# Side-chain chemistry at a nanobody interface with a ubiquitin-like domain

An exposed strand beside a helix poses a mixed chemical problem. A binder must replace the water around the strand's backbone, cover nearby nonpolar side chains and accommodate charges of both signs. Here the site belonged to a ubiquitin-like domain-containing protein from Archelosauria, possibly one domain of a longer chain, and the binder was a 120-residue nanobody. All structures and binding effects were predicted by computation, and none was measured.

Target sequence: MDTLRRSLSRWKRYHIKVHLADEDLMMPLTVKPRDTVMDLRAYLVREGVTSWKKTFYYNSRQLEEHETLKEANIQNGSVLLLVSNKR

Starting nanobody: ELQLVESGGGLVQAGGSLTVSCAASGDISWYGRMGWSRQAPGKERELVAEINFAGRAKYADTVKGRFTISRDNAKNTLYLQMNSLKPEDTAMYYCAARPPSVDSYEYNHWGQGTQVTVSG

Computed backbone of the complex, before any changes:
């Protein structure tokens, strides 16, 4: 249990950055591989640094709200882009 | 393993002003929210001010208009400017930080406190 727990703890948290493109601001964020894009958005909105109208990108791909960070191949050190939608 | 050390407390007369400081051992730009809490003898700890990553501050009603929180990320320091002090502001003042983590809702880094005593 200790070895597995430490292994899971080591993989449970990534240190990433979110580039808030509209504000030209680089926000650090600690996340877990099983967090969804929606979870990230909700946190940033709750902390008052963004709104529900912006889109997340990683490696030039638009992220879907329900996908996990693991599914998106986001890793420790990744930089996500958050930018206003354009209709 | 962020460490927080408060300073600047002391004895001040009612109506006076005092600034308390919180020096951090690490880069506070990694913390999405920081704040000041206080605890008077026999009372529960009370959050009096907090400031987020974007610089937006919130205050308890009991100090609004009298206290100002600010953070200087370049100096790794959090400040609380206290004006128009009252005897009921007497308390141990604690600096606190909450990491920018999706599942974090509680302050989990605390300083040792600095005593503010308002005589009156």
């Amino acid at each position: 249990m200790d070895t597995l727990r430490r292994s899971l703890s080591r993989w449970k948290r990534y240190h990433i950055k979110v580039h808030l493109a509209d504000e030209d601001l680089m926000m650090p964020l600690t996340v877990k591989p099983r967090d969804t894009v929606m979870d990230l958005r909700a946190y940033l909105v709750r902390e008052g640094v963004t709104s529900w109208k912006k889109t997340f990108y990683y490696n030039s791909r638009q992220l879907e709200e329900h996908e996990t960070l693991k599914e998106a191949n986001i890793q420790n050190g990744s930089v996500l882009l958050l930018v206003s939608n354009k209709r | 393993e962020l460490q927080l050390v408060e300073s600047g407390g002391g004895l001040v007369q009612a109506g006076g002003s005092l600034t308390v400081s919180c020096a951090a051992s690490g880069d506070i730009s990694w913390y999405g929210r920081m704040g000041w809490s206080r605890q008077a003898p026999g009372k529960e700890r009370e959050l009096v001010a907090e400031i987020n990553f974007a610089g937006r501050a919130k205050y308890a009603d009991t100090v609004k208009g009298r206290f100002t929180i600010s953070r200087d990320n370049a100096k790794n320091t959090l400040y609380l400017q206290m004006n128009s002090l009252k005897p009921e502001d007497t308390a141990m003042y604690y600096c606190a930080a909450r990491p920018p983590s999706v599942d974090s809702y509680e302050y989990n880094h605390w300083g040792q406190g600095t005593q503010v005593t308002v005589s009156g």

Numbering runs sequentially along each chain and follows no antibody scheme. In each round, a script made substitutions in the running best, initially the starting nanobody.

## CDR1 and CDR3 along the target strand

Round 1 tested W30Y/P100R/D103E/Y105W. Binder W30 had rested on target H15 and P28, while P100 lay against P28 and L29 and formed a backbone hydrogen bond with T30. Binder D103 had formed salt bridges with target R13 and K32, and Y105 had engaged R46. The variant was predicted to bind less tightly than the running best. It could not be placed reliably on the target, so the cause remained unresolved.

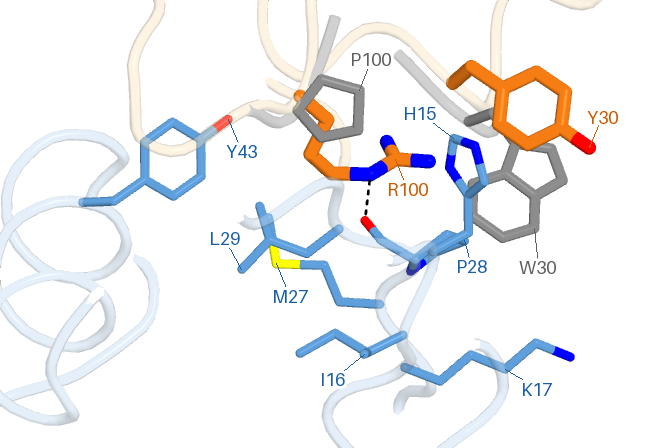
Binder P100R and W30Y near target H15, P28 and L29, with old side chains gray, new ones orange and target residues blue. The close-ups each come from a single predicted structure, whose polar contacts are dashed; the discussion ignores those that don't recur across predictions.

Round 2 introduced W30F/G32K/R98K/D103L. Binder W30 and D103 had the partners just described, while G32 had grazed target E47 and R98 had formed a salt bridge with it. Set against the running best, the variant showed inferior predicted binding. No dependable structure emerged. Leucine could not have kept the ion pairs of D103, but its effect was inseparable from the others.

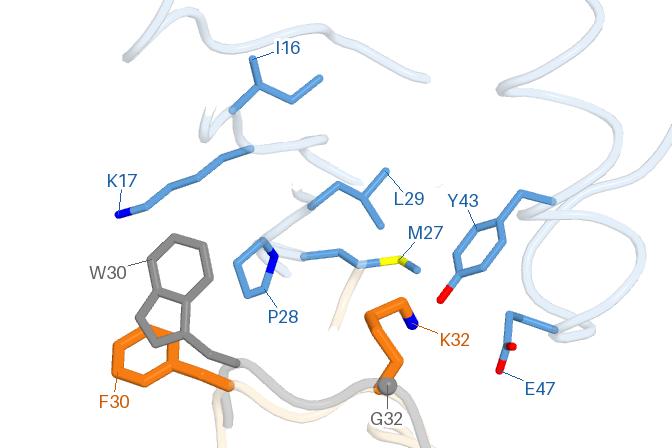
Binder W30F and G32K with target M27, P28, Y43 and E47.

## The helix end and the neighbouring nonpolar patch

Round 3 made R33Y, replacing another arginine paired with target E47. Relative to the running best, the modelled interaction was neither stronger nor weaker, and the substitution was not kept. Tyrosine lay against E47 and hydrogen-bonded to it. Elsewhere, CDR3 gained contacts with target M27, V31 and Y43, while losses included the salt bridge from binder R98. These shifts may have offset one another.

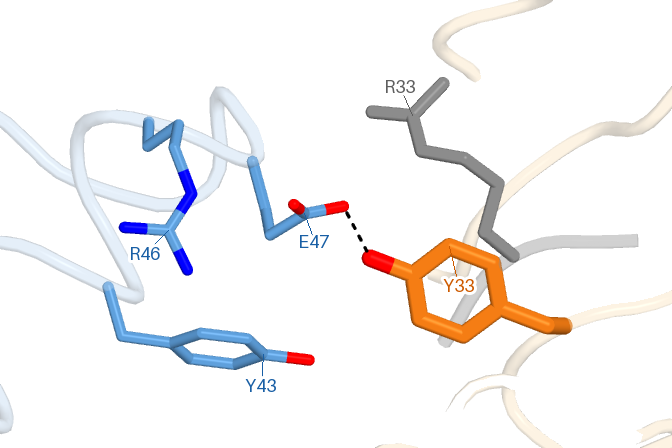
Binder R33Y beside target Y43, R46 and E47.

Round 4 tested F53P in CDR2, where phenylalanine had covered target L25, M26, M27 and P28. The variant was expected to bind about as well as the running best, which stayed in place. Proline retained only M27, and binder V102 lost its packing against target L29. The contacts did not explain why this cost so little.

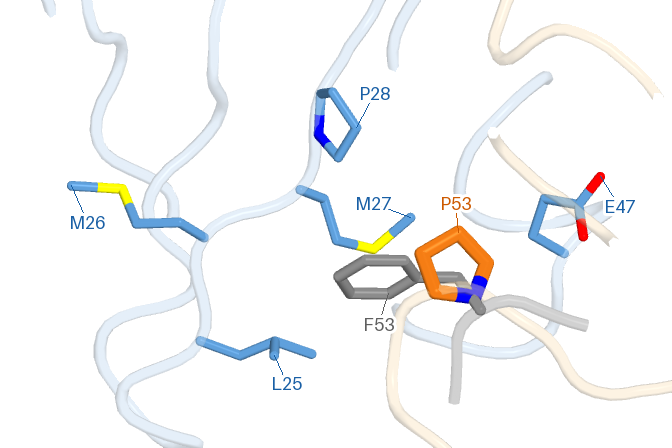
Binder F53P against target L25, M26, M27 and P28.

Round 5 introduced R33H, again replacing the arginine that bridged to target E47. Its computed binding was inferior to that of the running best, and its placement was uncertain. Histidine is mostly uncharged at neutral pH, but so is the tolerated tyrosine, making shorter reach a likelier explanation than lost charge alone.

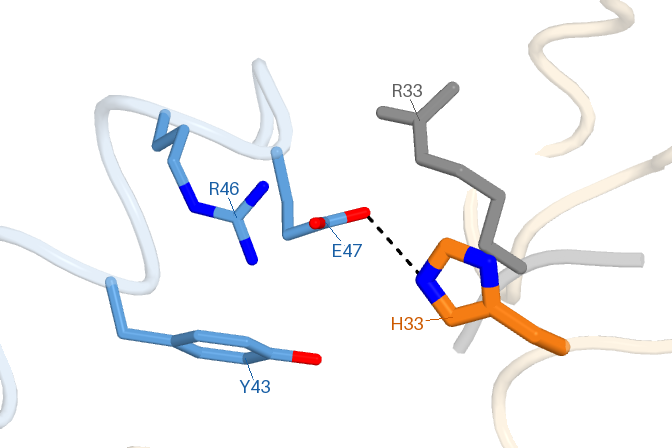
Binder R33H near target Y43, R46 and E47.

## CDR3 and the charged borders of the site

Round 6 made S101D at a serine that had hydrogen-bonded to target R13. The substitution strengthened the predicted interaction, and the variant became the running best. Aspartate formed a salt bridge with R13 and packed against target T30. Binder V102 exchanged contact with target D35 for V31, while binder D103 came near the like-charged D35. The new ion pair and packing plausibly outweighed that repulsion.

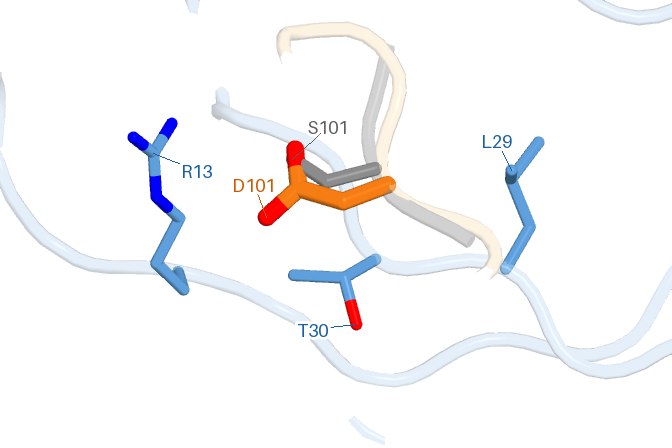
Binder S101D with target R13, L29 and T30.

Round 7 tested R33K. The arginine had both paired with target E47 and hydrogen-bonded to its backbone. The variant was predicted to bind about as tightly as the running best and was not adopted. Lysine kept the salt bridge without the backbone bond. Together with tyrosine and histidine, it suggested that a polar side chain long enough to reach E47 sufficed.

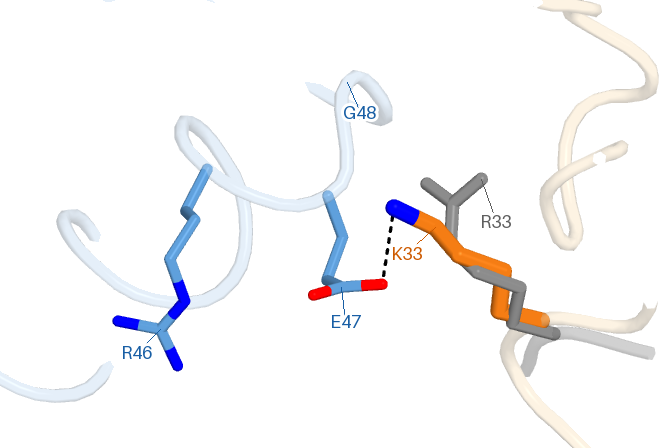
Binder R33K beside target R46, E47 and G48.

Round 8 combined W30S/P99L/D101R/V102L. Binder W30 had covered target P28, P99 had brushed Y43, D101 had paired with R13, and V102 had nestled against L29, V31 and Y43. Modelled binding was indistinguishable from that of the running best, which was retained. Serine scarcely reached P28, and binder R101 and R98 sat near the positive target R13 and R46, respectively. However, binder L102 kept the backbone bond to target T30 and spread across V31, D35, D39, L40 and Y43, perhaps compensating.

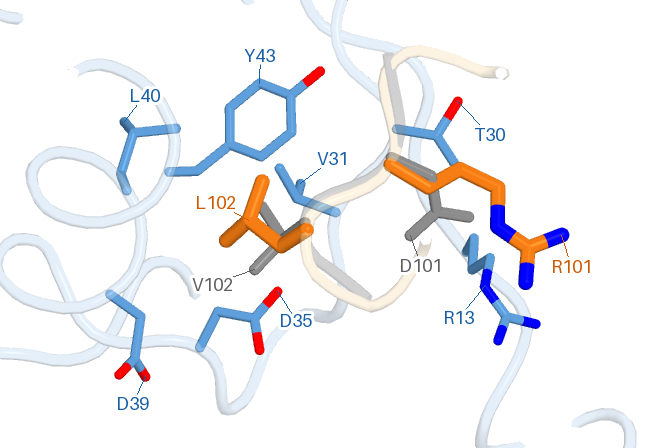
Binder V102L and D101R among target R13, T30, V31, L40 and Y43.

Round 9 made R98K at an arginine salt-bridged to target E47. The computed interaction became neither stronger nor weaker, leaving the running best unchanged. Lysine preserved the bridge, and binder V102 gained contact with target D39. Either positive group apparently served here.

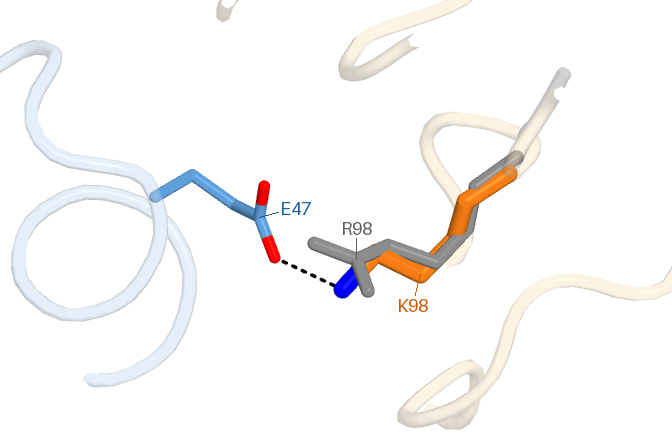
Binder R98K and target E47.

Round 10 introduced W30N/P100I/V102W/D103W. Binder W30 had lain on target P28, P100 and V102 had made backbone hydrogen bonds with T30, and D103 had bridged R13 and K32. The variant was expected to bind far less tightly than the running best. No trustworthy arrangement was obtained. Bulky residues may have crowded CDR3 away from the strand, although no single substitution could be blamed.

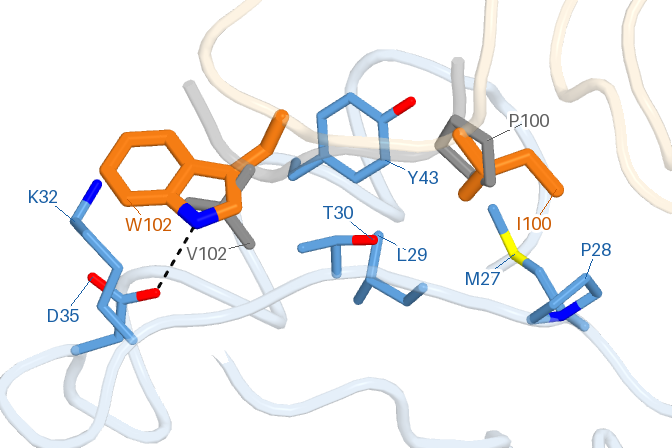
Binder V102W and P100I near target P28, L29, T30, D35 and Y43.

Round 11 tested F53G/A54E/R56L/D101Q. Binder F53 had covered target L25 through P28, A54 had skimmed L25 and V49, R56 had bonded to the G48 backbone, and D101 had paired with R13. Against the running best, predicted binding was greatly inferior. The new contacts could not be established. Removing an aromatic ring while placing a charge beside nonpolar residues may have contributed.

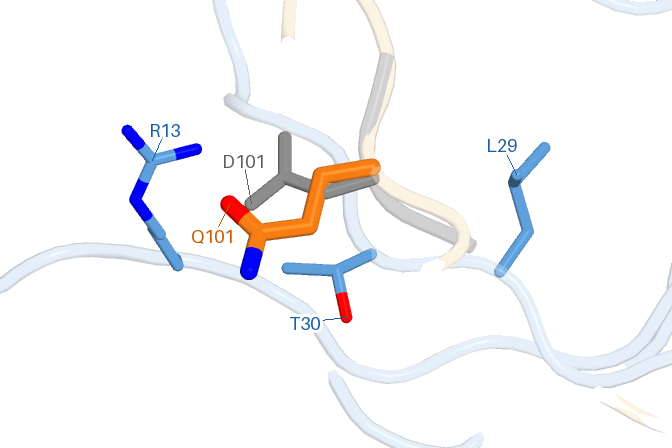
Binder D101Q with target R13, L29 and T30.

Round 12 combined R56S/D101T/S104T/Y105M. Binder R56 and D101 had engaged target G48 and R13, respectively, while S104 and Y105 had hydrogen-bonded with target R46. The substitutions made the modelled interaction much weaker than that of the running best. The bound geometry was unclear, so a cumulative loss of polar contacts was only a possible explanation.

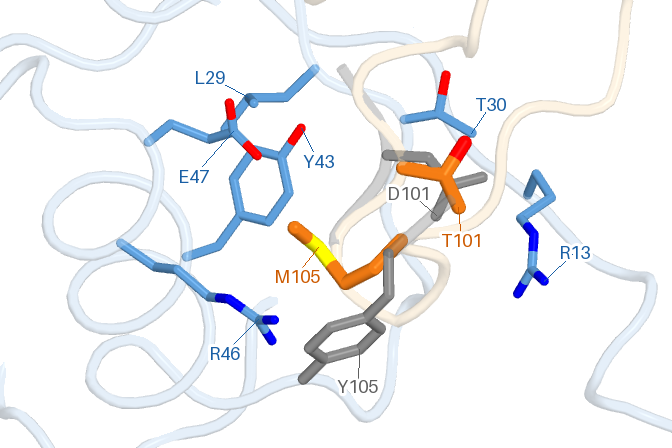
Binder D101T and Y105M near target R13, T30, Y43 and R46.

Round 13 made N52S/R56Q/D103F/S104R. Binder N52 and R56 had bonded to the backbones of target E47 and G48, D103 had paired with R13 and K32, and S104 had made a backbone hydrogen bond to R46. The variant was predicted to bind less tightly than the running best. Serine preserved the E47 bond, but glutamine made only glancing contact. Phenylalanine lay against target R13, T30 and K32, the new arginine approached R13, and binder D101 lost its salt bridge. A poorer charge match with this basic patch probably contributed.

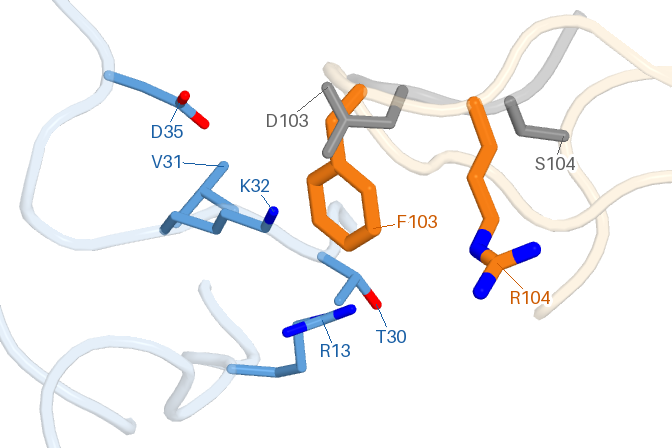
Binder D103F and S104R beside target R13, T30, K32 and D35.

## The seam between strand and helix

Round 14 tested P100A. Proline had packed against target P28 and L29 while its backbone bonded to that of T30. Computed binding was superior to that of the running best, and P100A was carried forward alongside S101D. Alanine kept the L29 contact and the backbone bond. Binder W30 now reached target L29, whereas V102 withdrew from L29 and V31. The smaller, less constrained residue may have let the loops settle more comfortably along the strand.

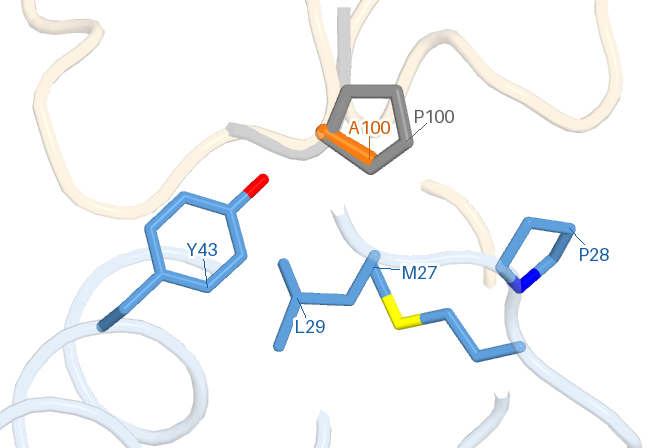
Binder P100A with target M27, P28, L29 and Y43.

Round 15 introduced G32S/A54L/R98K/V102I. Binder G32 had only grazed target M27, Y43 and E47, as A54 had L25 and V49. Binder R98 had paired with target E47, and V102 had touched L40 and bonded to the T30 backbone. Together the substitutions made the predicted interaction stronger, and all entered the running best.

Serine hydrogen-bonded to target Y43 and E47, and leucine reached E23 and V49. Isoleucine kept the backbone bond while fitting against target V31, D35, D39 and Y43, but lysine hardly contacted E47. Binder F53 also gained target L20, and D101 made a backbone hydrogen bond to Y43. Fuller packing and new hydrogen bonds probably outweighed the lost salt bridge, though individual contributions were not isolated.

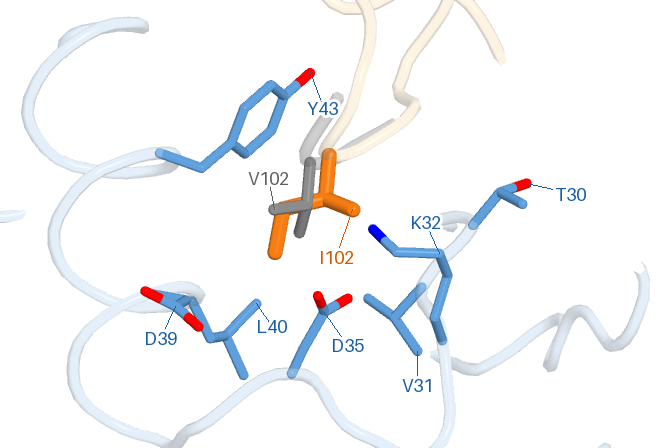
Binder V102I among target T30, V31, D35, D39 and Y43.

Round 16 combined W30S/L54A/D101T/I102P. Binder W30 had covered target H15, P28 and L29, L54 had met E23 and V49, D101 had contacted T30 and Y43, and I102 had filled the seam. The variant was expected to bind much less tightly than the running best. Serine and alanine made only faint contacts, and threonine no longer packed against T30. Proline touched target V31 and Y43 and made a backbone bond to R46 but, lacking an amide hydrogen, lost the bond to T30. Reduced packing and broken strand pairing likely acted together.

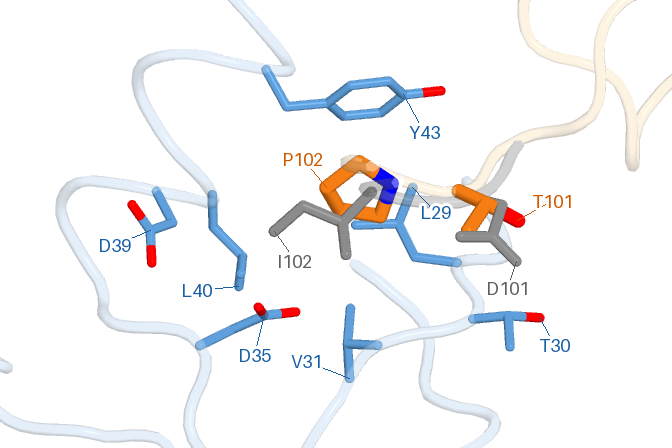
Binder I102P and D101T near target T30, V31, D35, D39 and Y43.

Round 17 made Y105Q, replacing a ring that had leaned on target R46. Predicted binding was indistinguishable from that of the running best, and the substitution was not retained. Glutamine scarcely met R46, suggesting that the aromatic contact contributed little in this design.

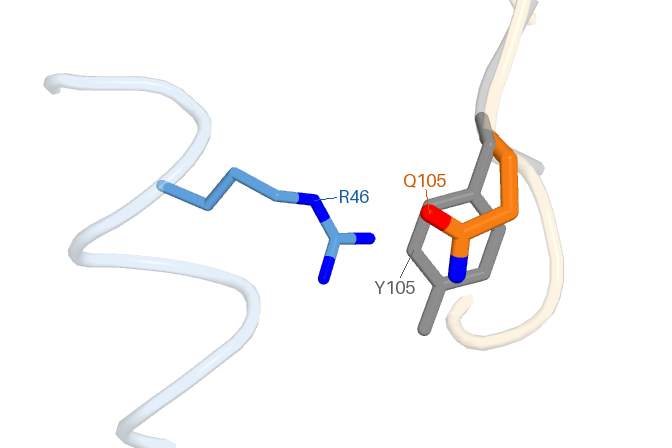
Binder Y105Q and target R46.

Round 18 tested D101T alone. Aspartate had packed against target T30 and made a backbone hydrogen bond to Y43. The modelled interaction was weaker than that of the running best, which was kept. Threonine preserved both contacts, but binder S104 lost its backbone bond to target R46, while S29 and I102 gained packing against target P28 and L40. Aspartate no longer formed a direct salt bridge with target R13 in the running best, so the contacts explained the result poorly. Longer-range attraction or loop shape may have mattered.

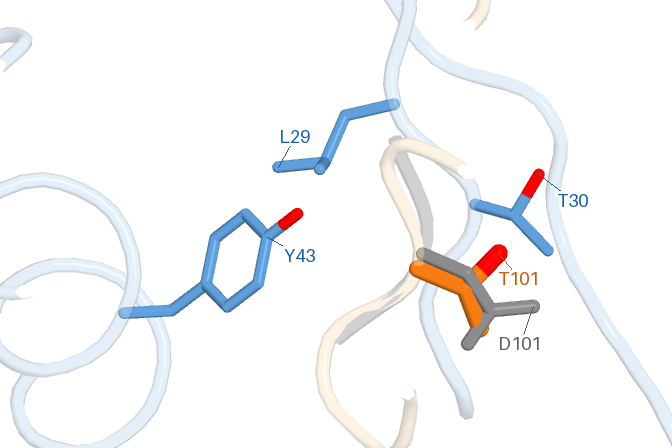
Binder D101T beside target L29, T30 and Y43.

## The interface as a whole

The overall best design came from round 15 and carried G32S/A54L/R98K/P100A/S101D/V102I. It was predicted to bind far better than the starting nanobody, with a confidently modelled interface.

Final sequence: ELQLVESGGGLVQAGGSLTVSCAASGDISWYSRMGWSRQAPGKERELVAEINFLGRAKYADTVKGRFTISRDNAKNTLYLQMNSLKPEDTAMYYCAAKPADIDSYEYNHWGQGTQVTVSG

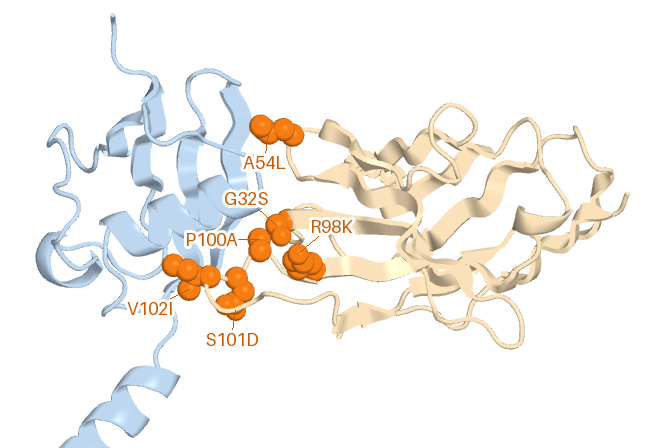
The final complex, with the target pale blue, the binder pale orange and side chains differing from the start shown as orange spheres.

The predictions favored a CDR3 that paired with the backbone of target T30 through binder positions 100 and 102, with a small alanine at 100 and a branched aliphatic residue at 102. Aspartate was preferred to serine or threonine at 101. Another aspartate at 103 complemented target R13 and K32, although it was never varied alone.

Around this core, the favored design used serine at binder position 32 and a long polar residue at 33 to engage target E47. Binder W30, F53 and L54 covered largely nonpolar surface, though proline was tolerated at 53, as were either basic residue at 98 and glutamine at 105. The predictions argued against histidine at 33 and, on the evidence of combined substitutions only, against proline at 102, bulky residues crowding the strand, and loss of negative charge at 103.